# Reading mutations at a nanobody interface with a UPF0235 protein

The target is UPF0235 protein GGR24_001845 from Hansschlegelia: MSDDPPHPFAERDGRVRLRVRVTPRASRETAGAVAVDADGCAFVPVRLTAPPVEGAANAALAAFLARALRLRKSEVVIASGETSRQKTVEFPADSATTERLRRWLEGLG

The starting binder is a 113-residue nanobody: QVQLQESGGGLVQAGGSLRLSCAASGNLPPPNVFGWYRQAPGKEREFVAAILVGGSTKYADSVKGRFTISRDNAKNTVYLQMNSLKPEDTAVYYCASLISSYWGQGTQVTVSS

Predicted complex (target, then binder):
């Protein structure tokens, strides 16, 4: 429990980091139910219509999450995994934003 | 406030079986994703099993075929059936509600040779 938790997001210094796995070239943009990887770490699977071209999927991911969580697109950044399907997305968050995230995650699936 | 409480741990001889339970208390609906994790002395916590939305399951390679995770939504309880236990399964076992970020306090499993 002192480790980074295996749940899909963590809070630090007024920011949230959220783990996602992107499937590009999907027929529509959706977020699936929270899933668990081989190491037991949870993530949100996100399907995007964008092609798997460098930058396009990342921009589509940021826009999708900004809409879902009612953030400005410029506030949502890819903190790690820019060239990977498994990505960590970071955005500023107060308690209201974190509560919106939690309710959103609970509604997936 | 939700609490997770593990039970069912203990001492068992190699080849034996144990069934762990993880009961959730409070006013939350059943968690969408539950996981079992374990930590042996001097080692990092490792993944054991998860049960996902819709009831599908995922297991660590080291326990596949021996352990079974299941859920009883009416009792708000998750189980880990552990068969064919080995000394290397000795650890404190923790359950977790991953979406709600709740952890149990742990239950000790000790497998003697």

The site spans the target's N-terminal loop around Pro6 and His7, a strand-and-loop stretch from Ala33 to Ala42, and a helix bearing Arg102, Leu105 and Glu106. Numbering runs sequentially along each chain, without an antibody scheme. Mutated residues always belong to the nanobody, and the residues they touch belong to the target.

All structures and binding effects here are computed, not measured, and may be mistaken. Each variant is built from and compared with the current lead, initially the starting nanobody.

## N32H, A50P, L52E and S100N

Asn32 in CDR1 hydrogen-bonds to the Glu106 backbone, Ala50 and Leu52 in CDR2 rest on Val36, and Ser100 in CDR3 grazes Arg102 and Glu106. Is this variant a predicted gain, a loss or neutral?

A large loss, with no reliable docked structure. Proline may distort CDR2, and glutamate may suit greasy Val36 poorly, but neither is tested alone.

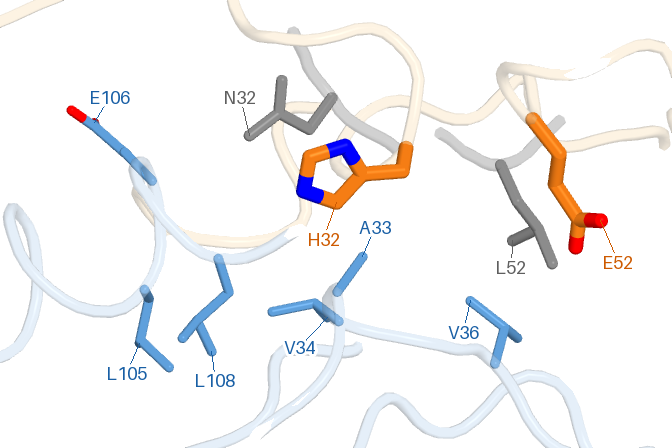
N32H and L52E near target Val34, Val36 and Glu106, with old side chains gray, new ones orange and target residues blue. Here and below, any dashes link polar atoms that lie close in one sampled model; only those that persist from model to model count as bonds in the text.

## L52M and I99T

Leu52 lies against Val36, while Ile99 in CDR3 touches Val34, Leu105 and Glu106. With these mutations, would the modelled nanobody hold on more firmly?

No, about as firmly as before, so the lead stands. Met52 keeps Val36, while Thr99 retains only Glu106. New hydrogen bonds from the nanobody's Ser100 to Glu106 and the Arg102 backbone may offset the lost hydrophobic contact.

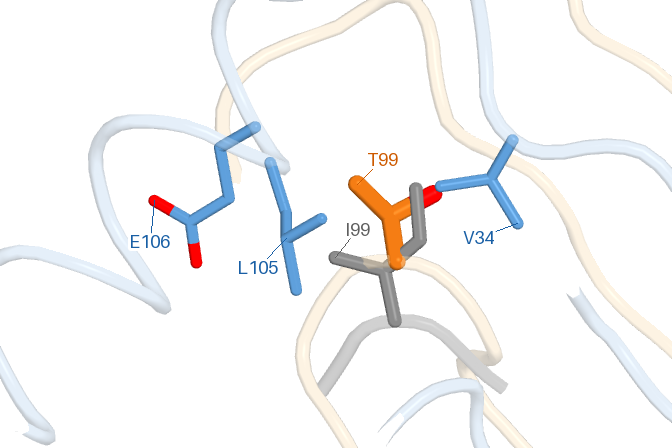
I99T beside target Val34, Leu105 and Glu106.

## L52G, L98F, I99V and S101A

Leu52 meets Val36. In CDR3, Leu98 sits on Pro6 and Ala42, Ile99 spans Val34 and the helix, and Ser101 hydrogen-bonds to His7. What happens to predicted binding?

It falls sharply, and the model cannot place the nanobody with confidence. Phenylalanine may crowd Pro6 while the three smaller residues give up contact, though their effects cannot be separated.

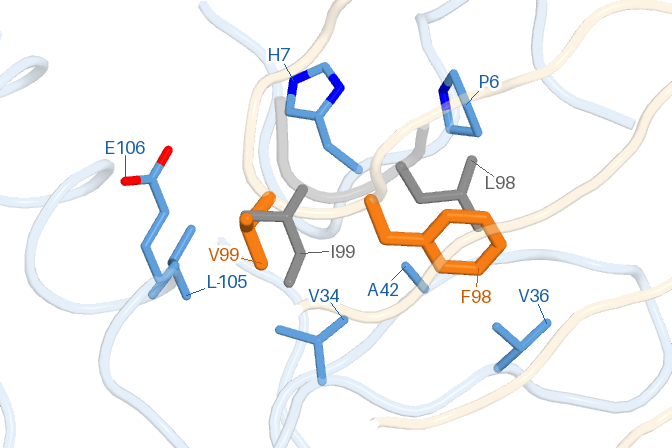
L98F and I99V among target Pro6, Val34, Ala42 and Leu105.

## I99M and S101L

Ile99 contacts Val34, Leu105 and Glu106, and Ser101 bonds to His7. How would you summarise the expected effect on binding?

Essentially unaltered, and neither mutation is kept. Met99 loses Leu105, while Leu101 trades the hydrogen bond for packing against His7 and Phe9. The nanobody's Ser97 backbone now bonds to His7, so gains and losses plausibly cancel.

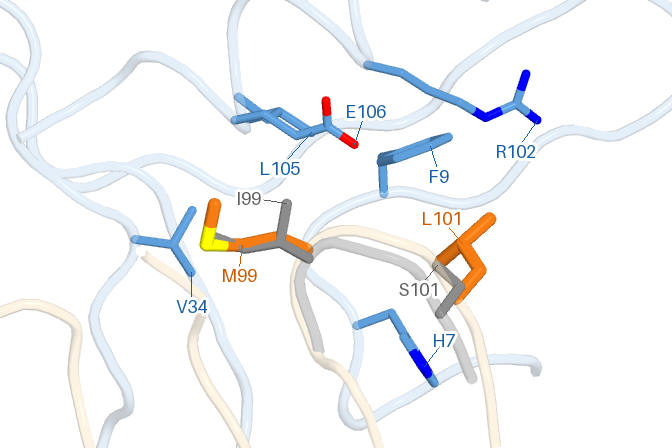
I99M and S101L with target His7, Phe9, Val34 and Glu106.

## N32L and A50G

Asn32 bonds to the Glu106 backbone, and Ala50 touches Val36. What is the computed verdict?

Strongly unfavourable, with no trustworthy binding arrangement. Glycine removes the methyl group facing Val36 and may loosen CDR2, although Leu32 could also contribute.

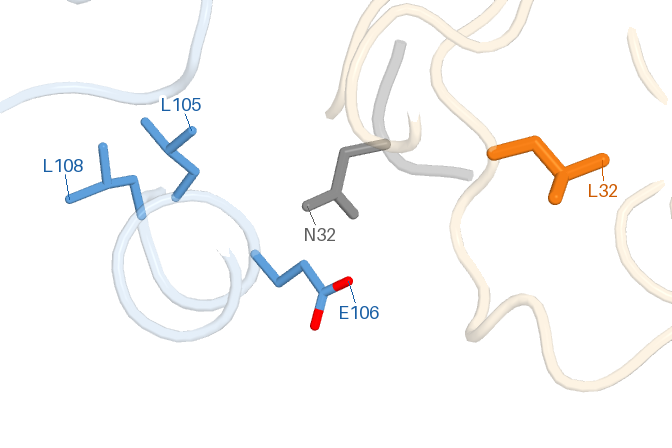
N32L overlaid on the lead's pose, near target Leu105, Glu106 and Leu108.

## K58F and L98S

Lys58 in CDR2 lies along Val36 and Asp37, and Leu98 covers Pro6 and Ala42. Does the prediction show a gain, a loss or neither?

A large loss, leaving the complex uncertain. Serine probably covers that nonpolar patch poorly, and phenylalanine removes a positive charge near acidic Asp37. Either could matter.

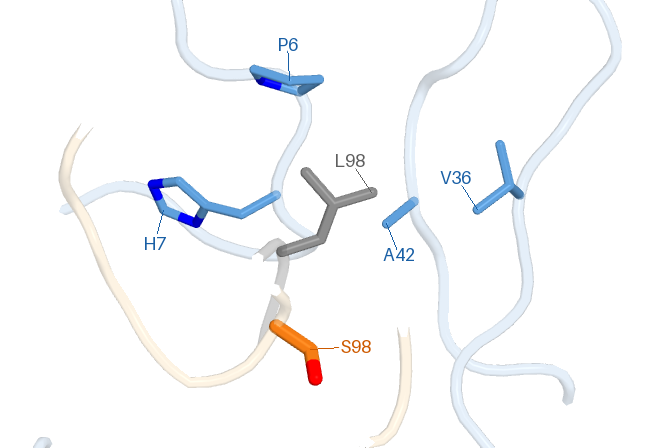
L98S superimposed on the lead's pose, with target Pro6, Val36 and Ala42.

## I99H and S100K

Ile99 nestles against Val34, Leu105 and Glu106, while Ser100 only skims Arg102 and Glu106. Would this pair give a firmer predicted hold?

No, a weaker one. His99 keeps all three neighbours, and Lys100 leans on Glu106 and forms a backbone hydrogen bond with Arg102. The nanobody's Lys58 loses Asp37. These contacts do not clearly explain the decline, though polar histidine may fit the hydrophobic patch less well.

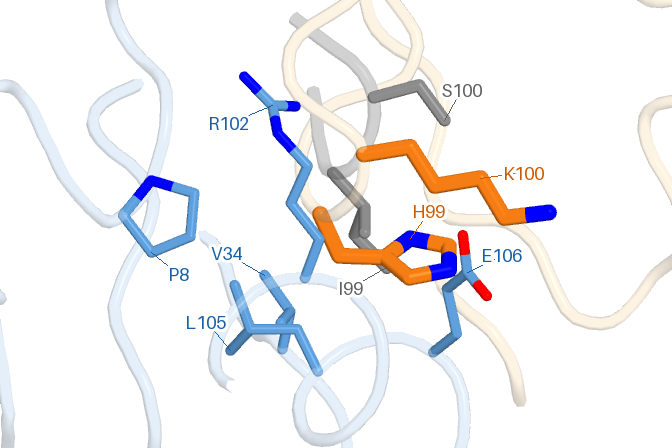
I99H and S100K facing target Val34, Arg102, Leu105 and Glu106.

## L98P, I99R, S100R and S101R

These consecutive CDR3 residues touch Pro6 and Ala42, then Val34 and the helix, then the helix lightly, and finally His7. Where does predicted binding go?

Far down, with no convincing pose. Proline restricts the backbone and three adjacent arginines concentrate bulk and charge, which together may disrupt the loop. That says little about any one of them.

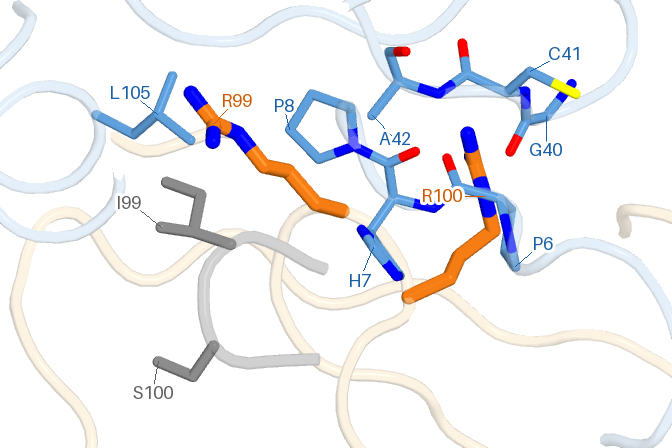
I99R and S100R laid onto the lead's pose, near target Pro6, His7, Ala42 and Leu105.

## A50I, V53H, S100E and S101Y

In CDR2, Ala50 meets Val36 and Val53 meets Ala33. Ser100 brushes Arg102 and Glu106, and Ser101 bonds to His7. What is the modelled consequence?

Greatly reduced binding, without a dependable structure. All four side chains grow, so crowding is plausible, and Glu100 may repel the target's Glu106.

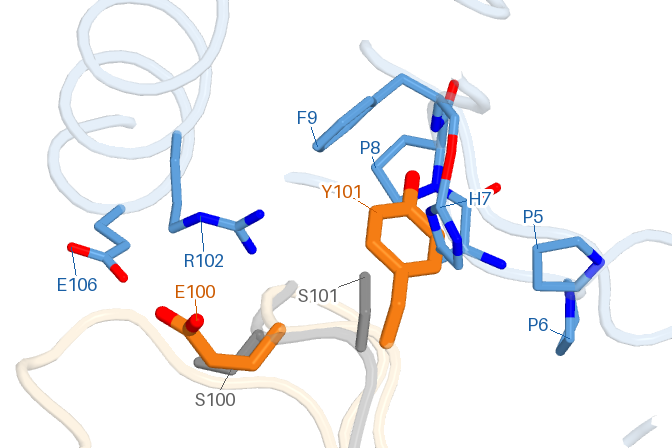
S101Y and S100E placed on the lead's pose, around target His7, Phe9, Arg102 and Glu106.

## N32L, I99Y, S100D and S101P

Asn32 and Ser101 hydrogen-bond to the Glu106 backbone and His7 respectively. Ile99 covers Val34, Leu105 and Glu106, and Ser100 grazes the helix. How does the prediction judge this set?

Very unfavourably, with much weaker binding. Leu32 has no lasting contact, Tyr99 only brushes Leu105 and Glu106, and Asp100 and Pro101 skim the N-terminal loop. CDR3 appears to lose its close fit.

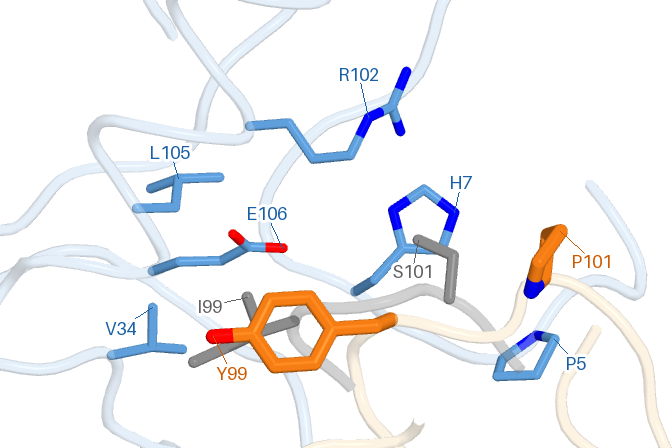
I99Y and S101P with target Pro5, His7, Leu105 and Glu106.

## P29Y and N32S

In CDR1, Pro29 has no stable contact, while Asn32 bonds to the Glu106 backbone. Is the computed result a gain, a loss or neutral?

A gain, and this variant becomes the current lead. Tyr29 just reaches Glu106, and Ser32 makes no persistent contact. The contacts do not explain the improvement, but they suggest the Asn32 hydrogen bond is dispensable.

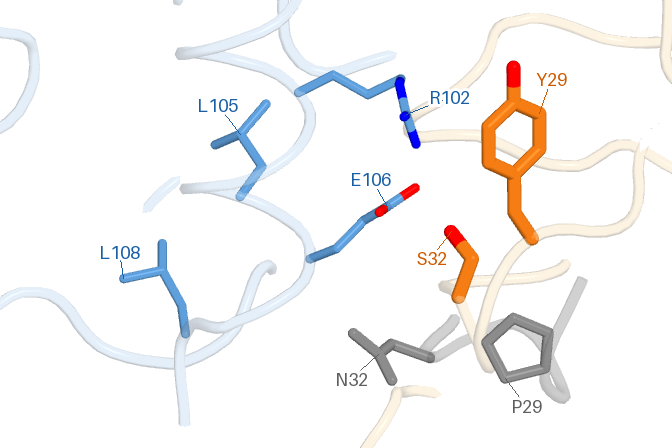
N32S and P29Y near target Arg102, Leu105 and Glu106.

## Y29P, I99V, S100R and S101G

Tyr29 grazes Glu106, Ile99 contacts Val34, Leu105 and Glu106, Ser100 lightly meets Arg102 and Glu106, and Ser101 rests on His7. Would these mutations tighten the modelled hold?

Yes, and this variant takes over as the current lead, keeping Ser32. Restored Pro29 has no steady contact, Val99 keeps all three neighbours, and Gly101 skims Pro5 through His7. Arg100 forms a salt bridge with Glu106. Elsewhere, the nanobody's Lys58 gains a hydrogen bond to the Val36 backbone, while Leu52 loosens its contact.

The charge pair is an attractive explanation, but it is not isolated. Val99 and Arg100 each appeared in an earlier losing variant, so their neighbours probably matter.

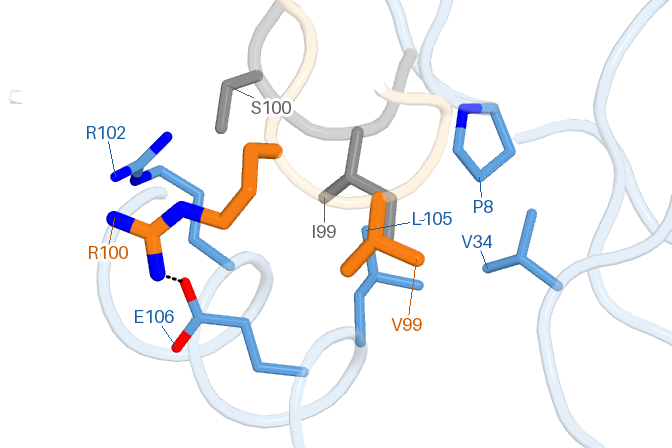
I99V and S100R against target Val34, Arg102, Leu105 and Glu106.

## P31G and F34Y

Neither Pro31 nor Phe34, both in CDR1, touches the target consistently. What becomes of predicted binding?

It increases, and both mutations enter the current lead. Gly31 and Tyr34 make no steady contact either, so any explanation is indirect, perhaps a change in the loop's shape or support.

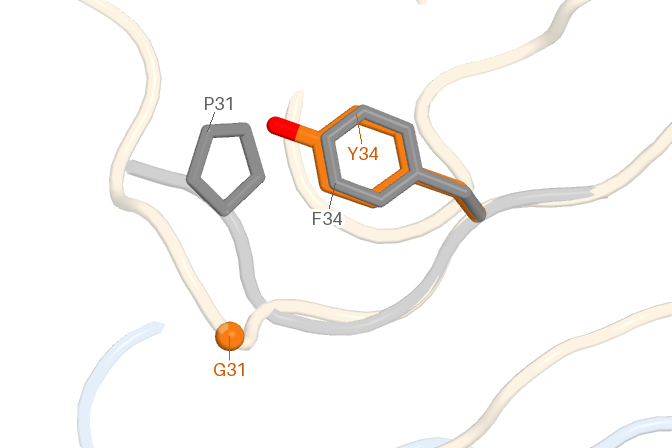
P31G and F34Y, with the old nanobody overlaid on the new pose and no target residue near enough to draw.

## S32N, S56R, V99I and R100W

Ser32 and CDR2's Ser56 have no regular partner. Val99 touches Val34, Leu105 and Glu106, and Arg100 pairs with Glu106. How would you sum up the predicted effect?

Much reduced binding, so the lead stands. Asn32 and Arg56 find no stable partner, and Ile99 keeps the same packing. Trp100 lies against Arg102 and hydrogen-bonds to Glu106, but the salt bridge is gone. So are backbone contacts made by the nanobody's Lys58 and Trp103, hydrogen bonds to Val36 and Asp4 respectively. These losses together may account for the drop.

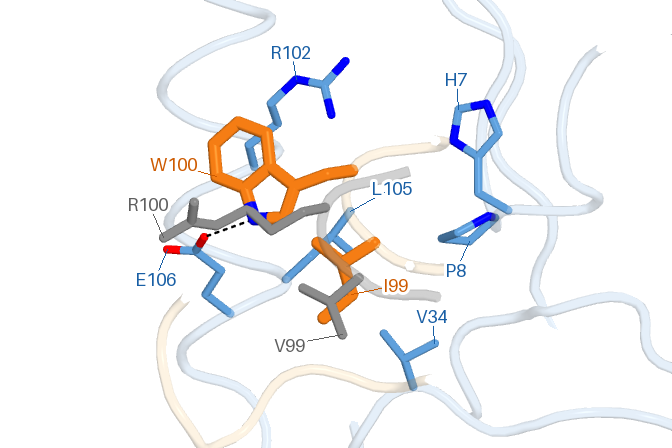
V99I and R100W beside target Val34, Arg102, Leu105 and Glu106.

## L52G and Y102F

Leu52 now only brushes Val34, Ala35 and Val36, and the nanobody's Tyr102 in CDR3 grazes Pro6. What verdict does the model give?

Unfavourable, with weaker binding, and the lead is retained. Gly52 loses touch with the target, while Phe102 still grazes Pro6. Leucine may supply useful light contact or support CDR2, though the missing tyrosine hydroxyl could also count.

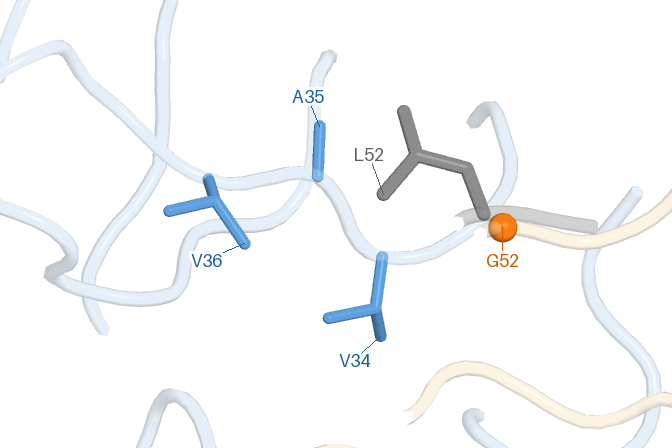
L52G opposite target Val34, Ala35 and Val36.

## L98S and G101R

Leu98 sits against Pro6, and Gly101 skims Pro5, Pro6 and His7. Is a gain, a loss or no change predicted?

A large loss. Ser98 still touches Pro6, and Arg101 gains a salt bridge with Asp4 and a hydrogen bond to His7. However, the nanobody shifts: its Tyr37 loses packing on Gly40, and its Phe47 and Lys58 lose contacts with Val36. The new polar bonds apparently cannot repay that disruption.

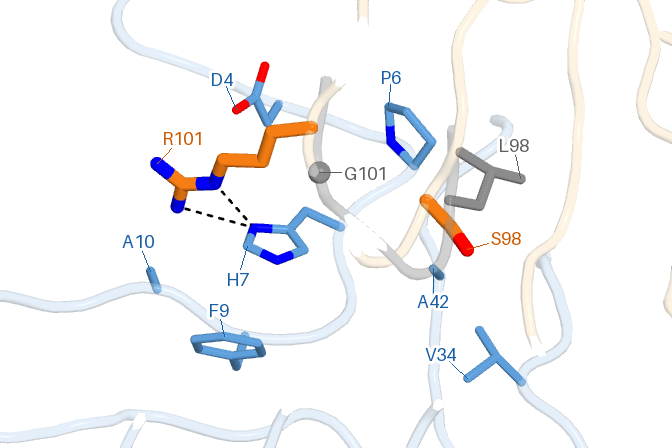
L98S and G101R near target Asp4, Pro6, His7 and Ala42.

## What this target wants from a binder

The best design carries P31G, N32S, F34Y, I99V, S100R and S101G. It is predicted to bind far better than the start, with a confidently modelled interface.

Its sequence is: QVQLQESGGGLVQAGGSLRLSCAASGNLPPGSVYGWYRQAPGKEREFVAAILVGGSTKYADSVKGRFTISRDNAKNTVYLQMNSLKPEDTAVYYCASLVRGYWGQGTQVTVSS

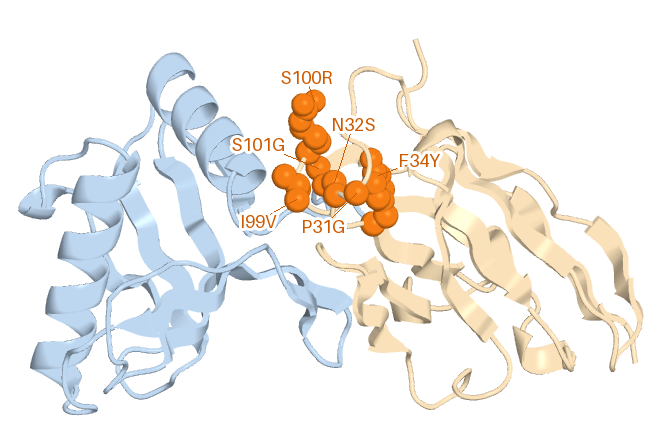
The final complex, with the target pale blue, the nanobody pale orange and side chains differing from the start as orange spheres.

The predictions favour nonpolar cover for three target patches. The nanobody's Ala96, Leu98 and Trp103 meet Pro6, its Phe47 and Ala50 meet Val36, and its Val33 and Val99 meet Val34, with Val99 also reaching Leu105. Hydrogen bonds from its Tyr37, Lys58 and Trp103 engage the target backbone at Gly40, Val36 and Asp4.

In CDR3, the favoured combination is leucine at 98, a compact hydrophobic residue at 99, arginine at 100 facing Glu106, and glycine at 101. In CDR1, it is Gly31, Ser32 and Tyr34, despite their lack of steady contact.

The predictions argue against replacing Ala50 or Leu98, stripping position 52 to glycine, or placing an acid at 100. Because every variant combines mutations, these remain inferences. Above all, they favour preserving the overall fit over adding a local bond that disturbs it.